# Fitting a nanobody to a thioredoxin family protein

A surface that mixes oily and charged groups poses a double problem: a binder must cover the former without leaving the latter buried and unpaired. This site, on a thioredoxin family protein from Chloroflexota, sets aromatic and aliphatic side chains among arginines and glutamates. Every structure and binding outcome here comes from calculation, and none from experiment.

Target sequence: MHLPPPLFDPEREPVADVRAAFERAILDQKNVLIELGGDWCIWCHRLERFIRSHPELLYLRSFGFVHVKVHVEQDETDNDFIQRLPGFDGIPHFFVYQATGELLHSQDTELLEEGESYNYEKVWTFLATWGHATTGLH

Starting nanobody (VHH): QVQLQESGGGLVQPGGSLRLSCAASGSTISDFFFGWYRQAPGKQRELVAAITSGGSTNYADSVKGRFTISRDNAKNTVYLQMNSLKPEDTAVYYCTARPLFSPVAYWGQGTQVTVSS

A model of the two together, with the target as the first chain:
């Protein structure tokens, strides 16, 4: 079998994955990074390739967050999970939550683009800015 | 839509114990994150204890080992067991609740805890 693993697995249960991420985040004192996307989305692949090709960015994402990738279909108007999320305009999209469940930031990743890829300083700033737990918990 | 009512506060001597309760109404709480905050006169409100929907907990360093947060989803109630109380624990204690993904937390009215000889 010569199939690459999906970047966004449609067979996973997103509510369960997000709950597990919050359990880990409160124990590890990290924020939760929810990335909405799909393997059908060229910009999702461009973003992942961009981050992985820059070791400092990959480190910031892994160190600063409990990262959850959530599959979104191209036509997601009737998905119960999507309806519970804050509004967003496109894919890929980032939501940053505190481990206690508070939304800290909603990032339209179009704002991080440069040409047919991403801007290093903007992505670095996003990851560095939001990759710190902001609660008083220890 | 969700209402929180704290109870169990009062006056206690140093070294004593109190158990705070937070009764939730208006919704089931299985997906909710809960927290206890406290605010002493002239100070900023601070998070004391938190519990996730799955029951994982964390505490401020100042109370770790003395306070225990717990939840009983069947009774729609969250508790804060406070042992080995110190005068520095004197504050109004607030229960908070946040449904998963909600941008808004619900707050109770608070219950006074006074630790004094």
């Amino acid at each position: 079998m010569h199939l690459p693993p999906p970047l966004f697995d449609p067979e996973r249960e997103p509510v369960a994955d997000v709950r597990a991420a919050f359990e880990r985040a409160i124990l590890d004192q990290k924020n939760v990074l929810i990335e909405l996307g799909g393997d059908w989305c060229i910009w999702c692949h461009r973003l992942e390739r961009f981050i992985r090709s820059h070791p400092e960015l990959l480190y910031l994402r892994s160190f600063g967050f409990v990262h959850v990738k959530v599959h979104v279909e191209q036509d997601e108007t009737d998905n119960d999970f999507i309806q519970r999320l804050p509004g967003f305009d496109g894919i890929p999209h980032f939501f940053v939550y505190q481990a206690t469940g508070e939304l800290l930031h909603s990032q339209d990743t179009e704002l991080l683009e440069e040409g047919e890829s991403y801007n290093y300083e903007k992505v670095w700033t996003f990851l560095a800015t939001w990759g710190h737990a902001t609660t008083g918990l220890h | 839509q969700v209402q929180l009512q704290e109870s169990g506060g009062g006056l206690v001597q140093p070294g004593g114990s109190l158990r705070l309760s937070c009764a939730a109404s208006g919704s089931t709480i299985s997906d909710f994150f809960f927290g206890w905050y406290r605010q002493a006169p002239g100070k900023q409100r601070e998070l004391v204890a938190a519990i996730t929907s799955g029951g994982s907990t964390n505490y401020a360093d100042s109370v770790k080992g003395r306070f225990t947060i717990s939840r009983d989803n069947a009774k729609n109630t969250v508790y804060l067991q406070m042992n080995s109380l110190k005068p520095e624990d004197t504050a109004v204690y607030y229960c908070t609740a946040r449904p998963l993904f909600s941008p808004v937390a619900y707050w109770g009215q608070g219950t006074q805890v006074t630790v004094s000889s």

Numbering is sequential along each chain, without an antibody scheme. Each step makes one replacement in the running best, initially the starting nanobody, and is compared with it.

## Step 1: L100->P

Proline replaces L100, which lies in the binder's CDR3 loop and rests against target F22. Predicted affinity is far lower, and no reliable binding geometry emerges. Proline probably both shortens the hydrophobic reach and constrains the loop's backbone.

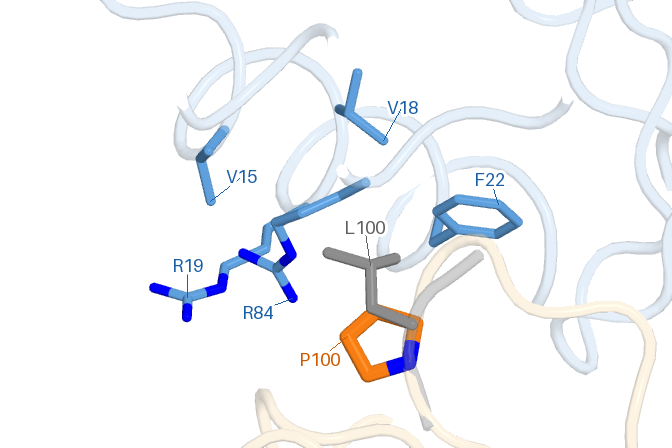
L100->P overlaid on the earlier pose, with the old side chain gray, the new one orange, and target residues including R19 and F22 blue. Here and below, any dashes link polar atoms that lie close in one sampled model; the discussion ignores those that don't recur across predictions.

## Step 2: F33->Y

Binder F33, in CDR1, lies against target F22, T100 and G101, and tyrosine adds a hydroxyl to its ring. The calculation strongly disfavors the variant and cannot place it with confidence. The ring may fit too closely to accommodate an extra polar group.

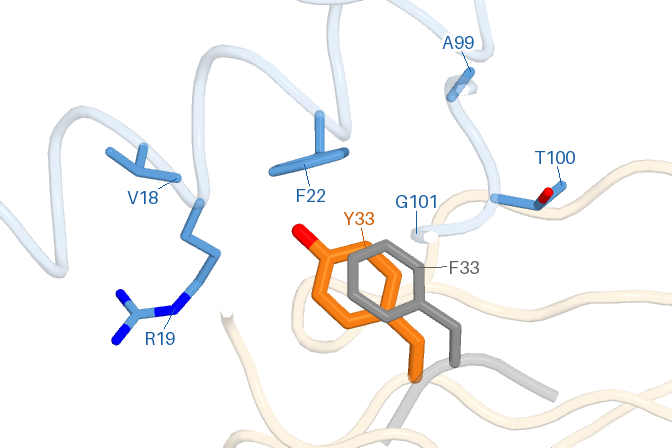
F33->Y beside target F22, T100 and G101.

## Step 3: Y59->L

Leucine replaces CDR2 residue Y59, which only grazes target L137 and H138. The variant is predicted to bind more tightly and becomes the running best. L59 keeps just a marginal contact with target L137, so the contacts do not explain the gain.

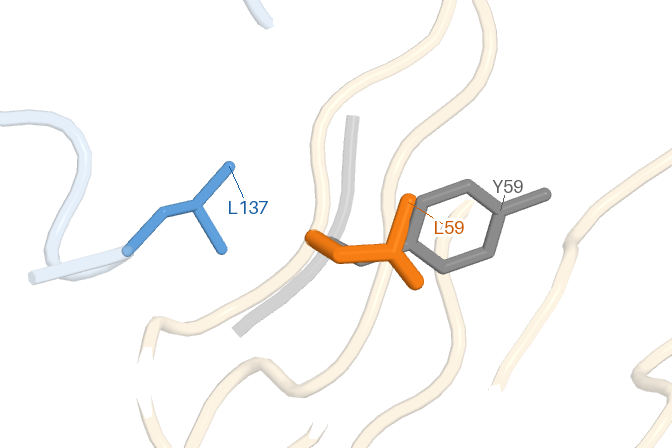
Y59->L near target L137.

## Step 4: S56->Q

S56 in CDR2 hydrogen-bonds to target E23 through both backbone and side chain, and sits against E23 and L27. With glutamine here, predicted affinity is much lower. The complex is too uncertain to assign contacts, but a longer side chain plausibly overshoots the carboxylate that serine reaches.

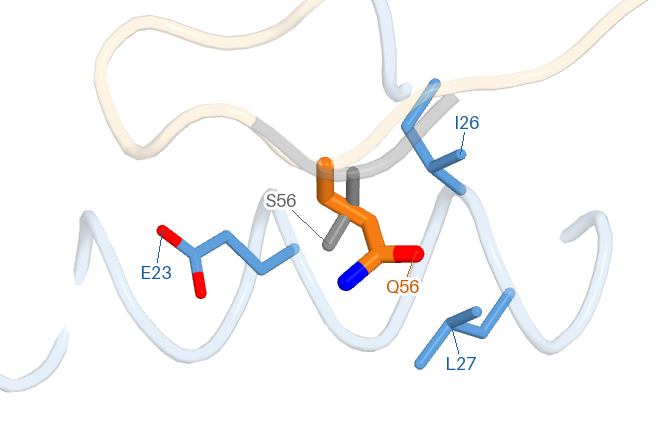
S56->Q with target E23, I26 and L27.

## Step 5: T52->N

Asparagine replaces T52, a CDR2 residue that hydrogen-bonds to target E23 and touches I26. The variant is predicted to bind more weakly. N52 contacts both target residues but lacks the hydrogen bond, suggesting that threonine's hydroxyl is better positioned than the amide.

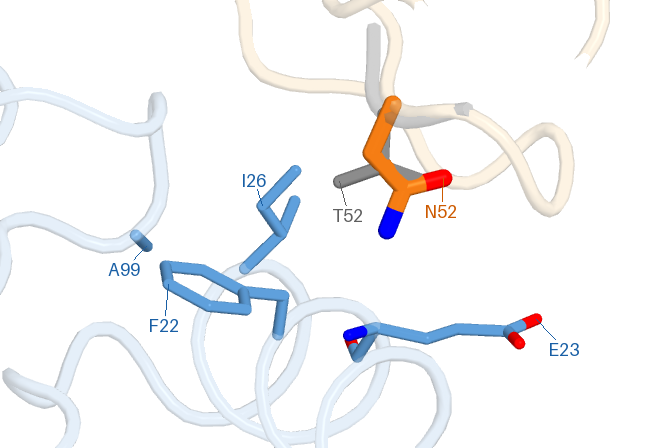
T52->N with target F22, E23 and I26.

## Step 6: N58->V

CDR2 residue N58, here changed to valine, hydrogen-bonds to the backbone of target I26 and leans on I26 and L137. Predicted affinity is essentially unchanged, and the running best keeps asparagine.

Valine loses the bond but retains both packing partners. Elsewhere, binder A50 meets target T100, binder F101 gains a backbone hydrogen bond to target Y97, and binder S56 shifts its packing from target E23 and L27 to I26. These changes may offset one another.

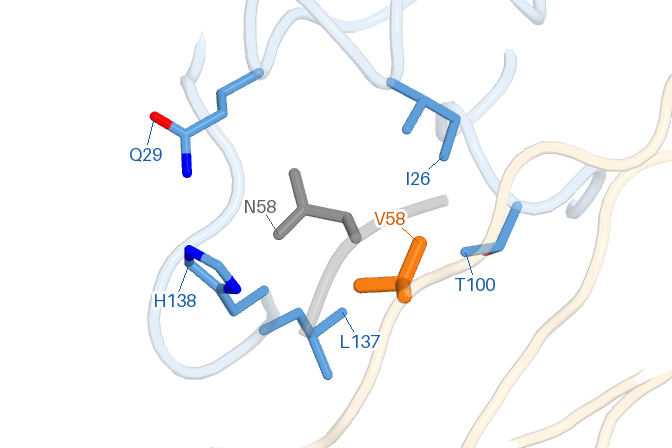
N58->V among target I26, Q29 and L137.

## Step 7: F33->V

Valine, small and branched, replaces the binder ring that spans target F22, T100 and G101. Much weaker binding is predicted. V33 reaches only T100. Binder N58 gains contact with target Q29, but binder D31 loses its salt bridge to target R84, and binder S56 loses its backbone bond and packing with target E23. Hydrophobicity without the ring's size and shape appears insufficient.

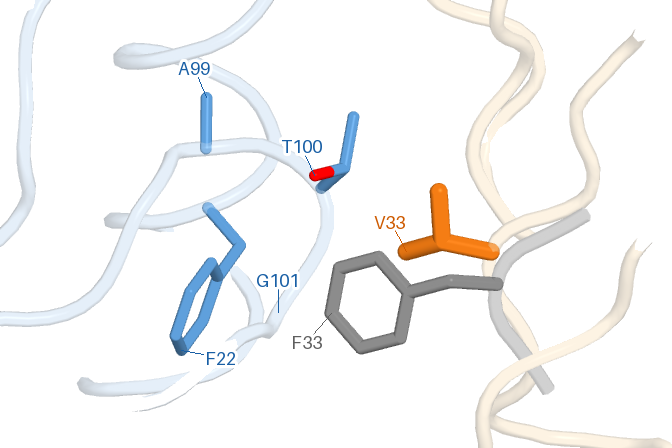
F33->V facing target F22, T100 and G101.

## Step 8: F101->A

Binder F101, in CDR3, nestles among target V18, F81, R84, L85 and Y97. Trimming it to alanine is heavily disfavored by the calculation, which finds no dependable pose. A methyl group presumably leaves this largely hydrophobic pocket unfilled.

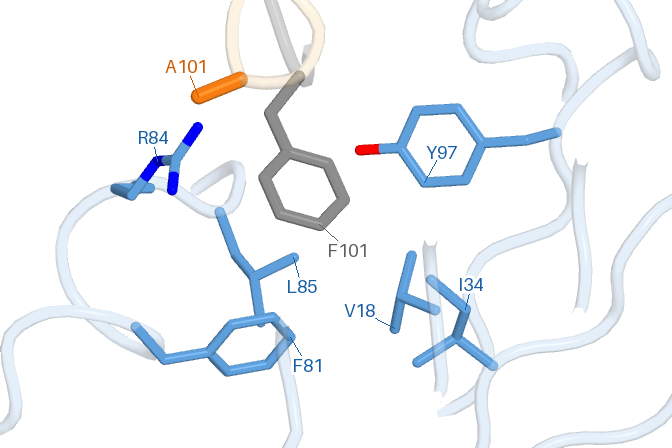
F101->A overlaid on the earlier pose, amid target V18, I34, F81, R84, L85 and Y97.

## Step 9: G54->K

Lysine replaces CDR2 residue G54, whose backbone hydrogen-bonds to target E23. Predicted affinity is far lower, and the binder's placement becomes uncertain. Although lysine complements glutamate in charge, the turn may need glycine's small size or unusual backbone angles.

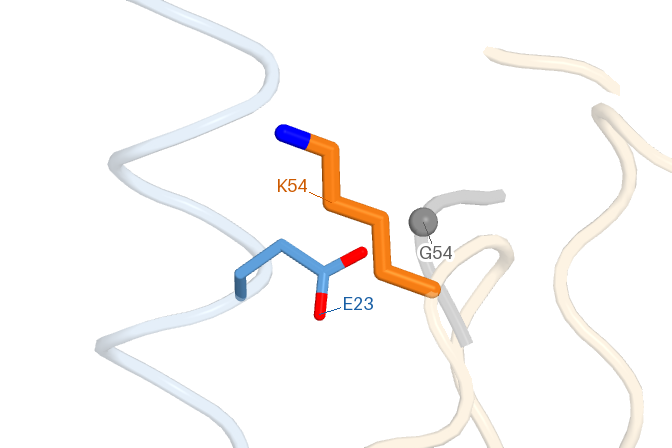
G54->K next to target E23.

## Step 10: D31->R

D31 in CDR1 forms salt bridges with target R19 and R84, and arginine reverses its charge. The variant is predicted to bind far more weakly. No trustworthy complex results, most likely because a bulky cation now faces two positive side chains.

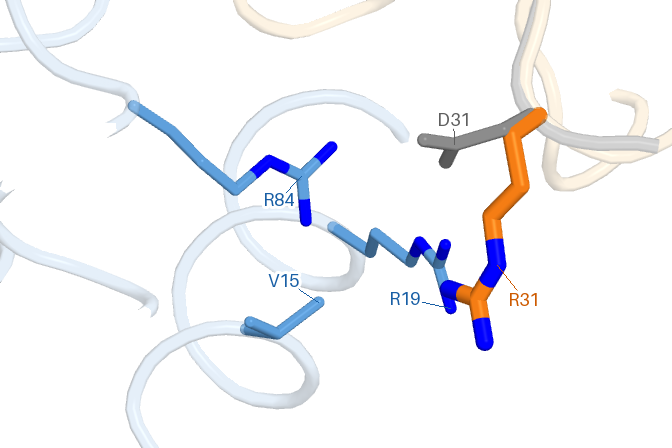
D31->R overlaid on the earlier pose, near target R19 and R84.

## Step 11: F33->D

Aspartate takes the place of the binder ring lying on target F22, T100 and G101. The calculation disfavors it by a wide margin and yields no convincing arrangement. The likely costs are lost nonpolar contact and the removal of water from a charged group.

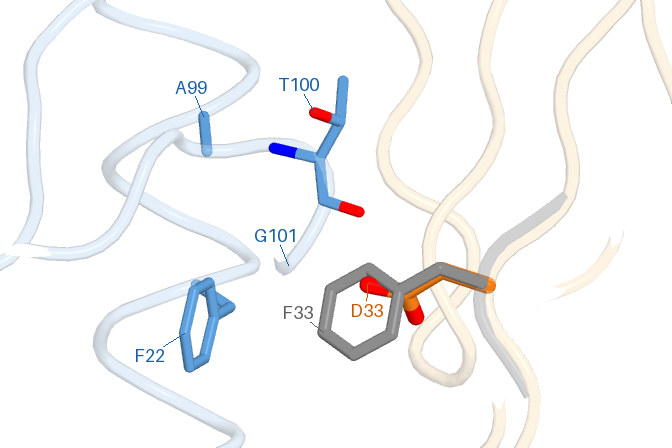
F33->D overlaid on the earlier pose, with target F22, T100 and G101.

## Step 12: F33->Y

Tyrosine is tried again at binder F33, whose partners remain target F22, T100 and G101. Predicted affinity is again much lower, with the pose unresolved. This agrees with a space that suits an unsubstituted ring.

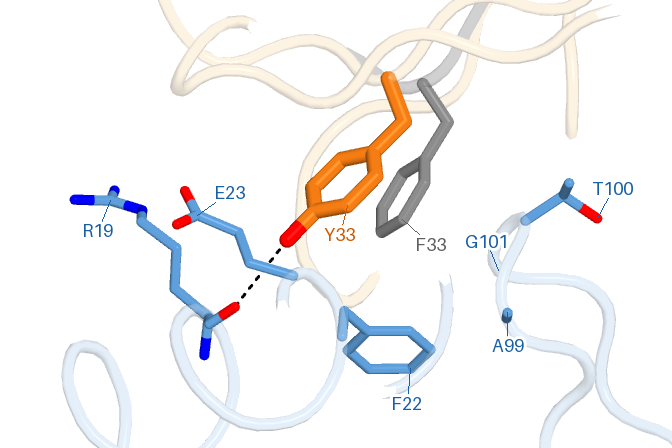
F33->Y with target R19, F22, E23, T100 and G101.

## Step 13: F34->L

Leucine replaces CDR1 residue F34, which has no persistent contact with the target. Predicted affinity is higher, and the running best now carries F34->L/Y59->L.

L34 likewise makes no lasting contact. Binder D31, however, gains a backbone hydrogen bond to target R19 while losing its salt bridge to R84. The benefit may be indirect, arising from a change in how CDR1 sits.

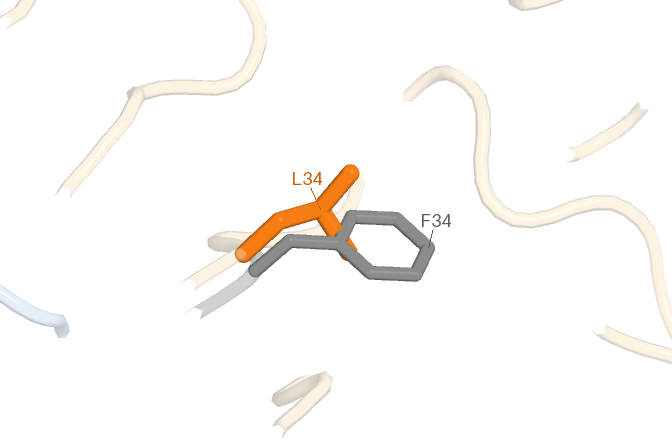
F34->L, with no target residue close enough to be drawn.

## Step 14: F33->D

With leucine now next door, binder F33 still touches target F22, T100 and G101, and aspartate again replaces it. The variant is predicted to bind much more weakly and has no well-defined pose. The neighboring replacement apparently does not relax the need for a nonpolar ring.

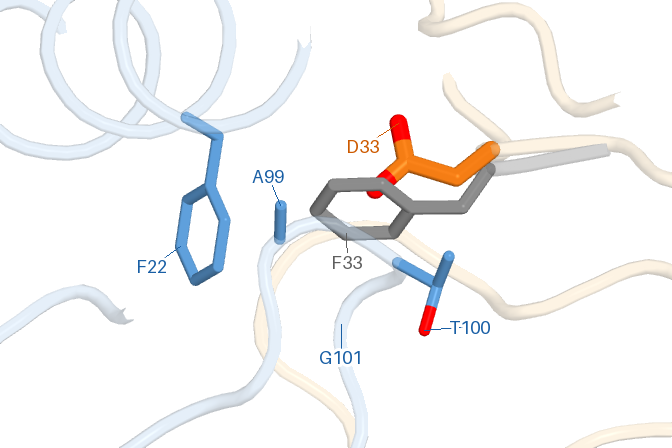
F33->D overlaid on the earlier pose, beside target F22, A99, T100 and G101.

## Step 15: R98->K

R98 in CDR3 lies along target G101 and E102, and lysine preserves its positive charge. The calculation strongly disfavors the replacement and leaves the new contacts undetermined. Charge alone seems inadequate, so arginine's reach and flat guanidinium group may be what matters.

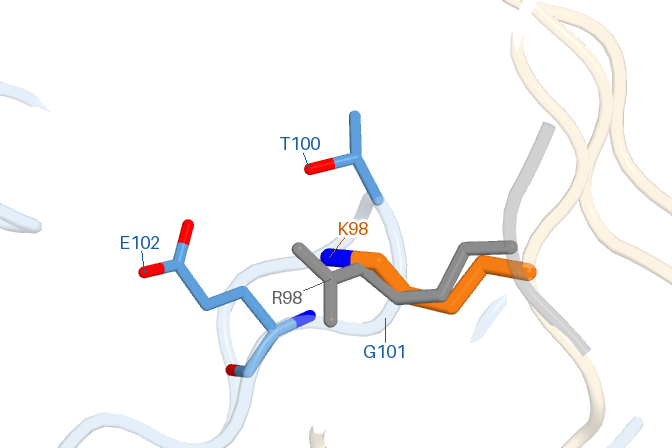
R98->K alongside target T100, G101 and E102.

## Step 16: A50->M

The long side chain of methionine replaces CDR2 residue A50, which just brushes target I26 and T100. Predicted affinity is far lower. M50 does settle against both, but binder D31 loses its backbone bond to target R19, and binder S56 loses its packing with target E23 and L27. The added bulk may wedge the surfaces apart.

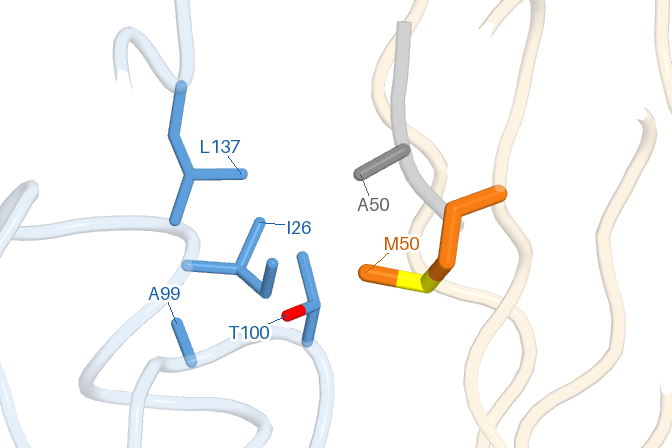
A50->M among target I26, T100 and L137.

## Step 17: L100->F

Binder L100, which in the running best touches target R19 and F22, becomes phenylalanine. Far weaker binding is predicted.

F100 meets target V18 and R19, while binder F101 picks up target F22, and binder N58 touches and hydrogen-bonds to target Q29. However, binder F33 loses target F22 and G101, and binder D31 loses its backbone bond to target R19. The larger ring appears to rearrange the interface at a cost that the new contacts do not repay.

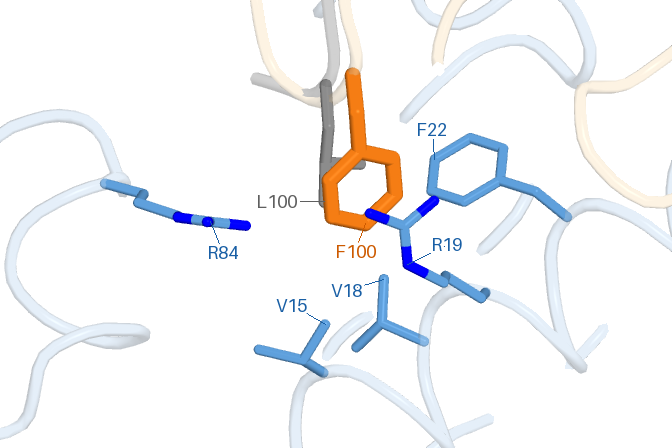
L100->F near target V18, R19 and F22.

## What this target wants from a binder

The overall best carries F34->L/Y59->L. Its predicted affinity is far higher than that of the start, and its interface is modelled with moderate confidence.

Final sequence: QVQLQESGGGLVQPGGSLRLSCAASGSTISDFFLGWYRQAPGKQRELVAAITSGGSTNLADSVKGRFTISRDNAKNTVYLQMNSLKPEDTAVYYCTARPLFSPVAYWGQGTQVTVSS

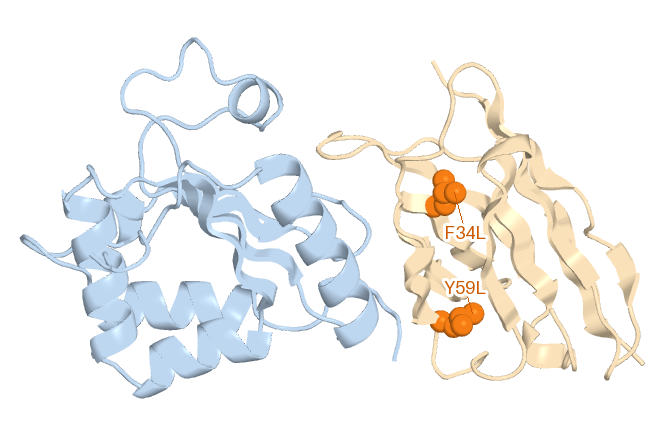
The final complex, with the target pale blue, the binder pale orange, and the side chains that differ from the start as orange spheres.

The predictions favor a closely fitted hydrophobic center. Binder F101 occupies the pocket formed by target V18, I34, F81, R84, L85 and Y97, while binder F33 and L100 share target F22. These positions appear to need plain aromatic rings at 33 and 101 and a medium aliphatic side chain at 100.

Around that center, the predictions favor precisely placed polar groups. The binder's compact T52, G54 and S56 hydrogen-bond to target E23, its acidic D31 and polar S53 engage target R19, and its R98 lies against target G101 and E102. Binder position 58 accepts asparagine or valine, and leucine is preferred to the starting aromatics at 34 and 59 despite little direct contact.

On the binder, the calculations argue against shrinking either central ring, adding polarity at 33, reversing the charge at 31, or using asparagine at 52, lysine at 98 or proline at 100. They also disfavor the bulkier side chains tried at 50, 54, 56 and 100, even where these make new contacts.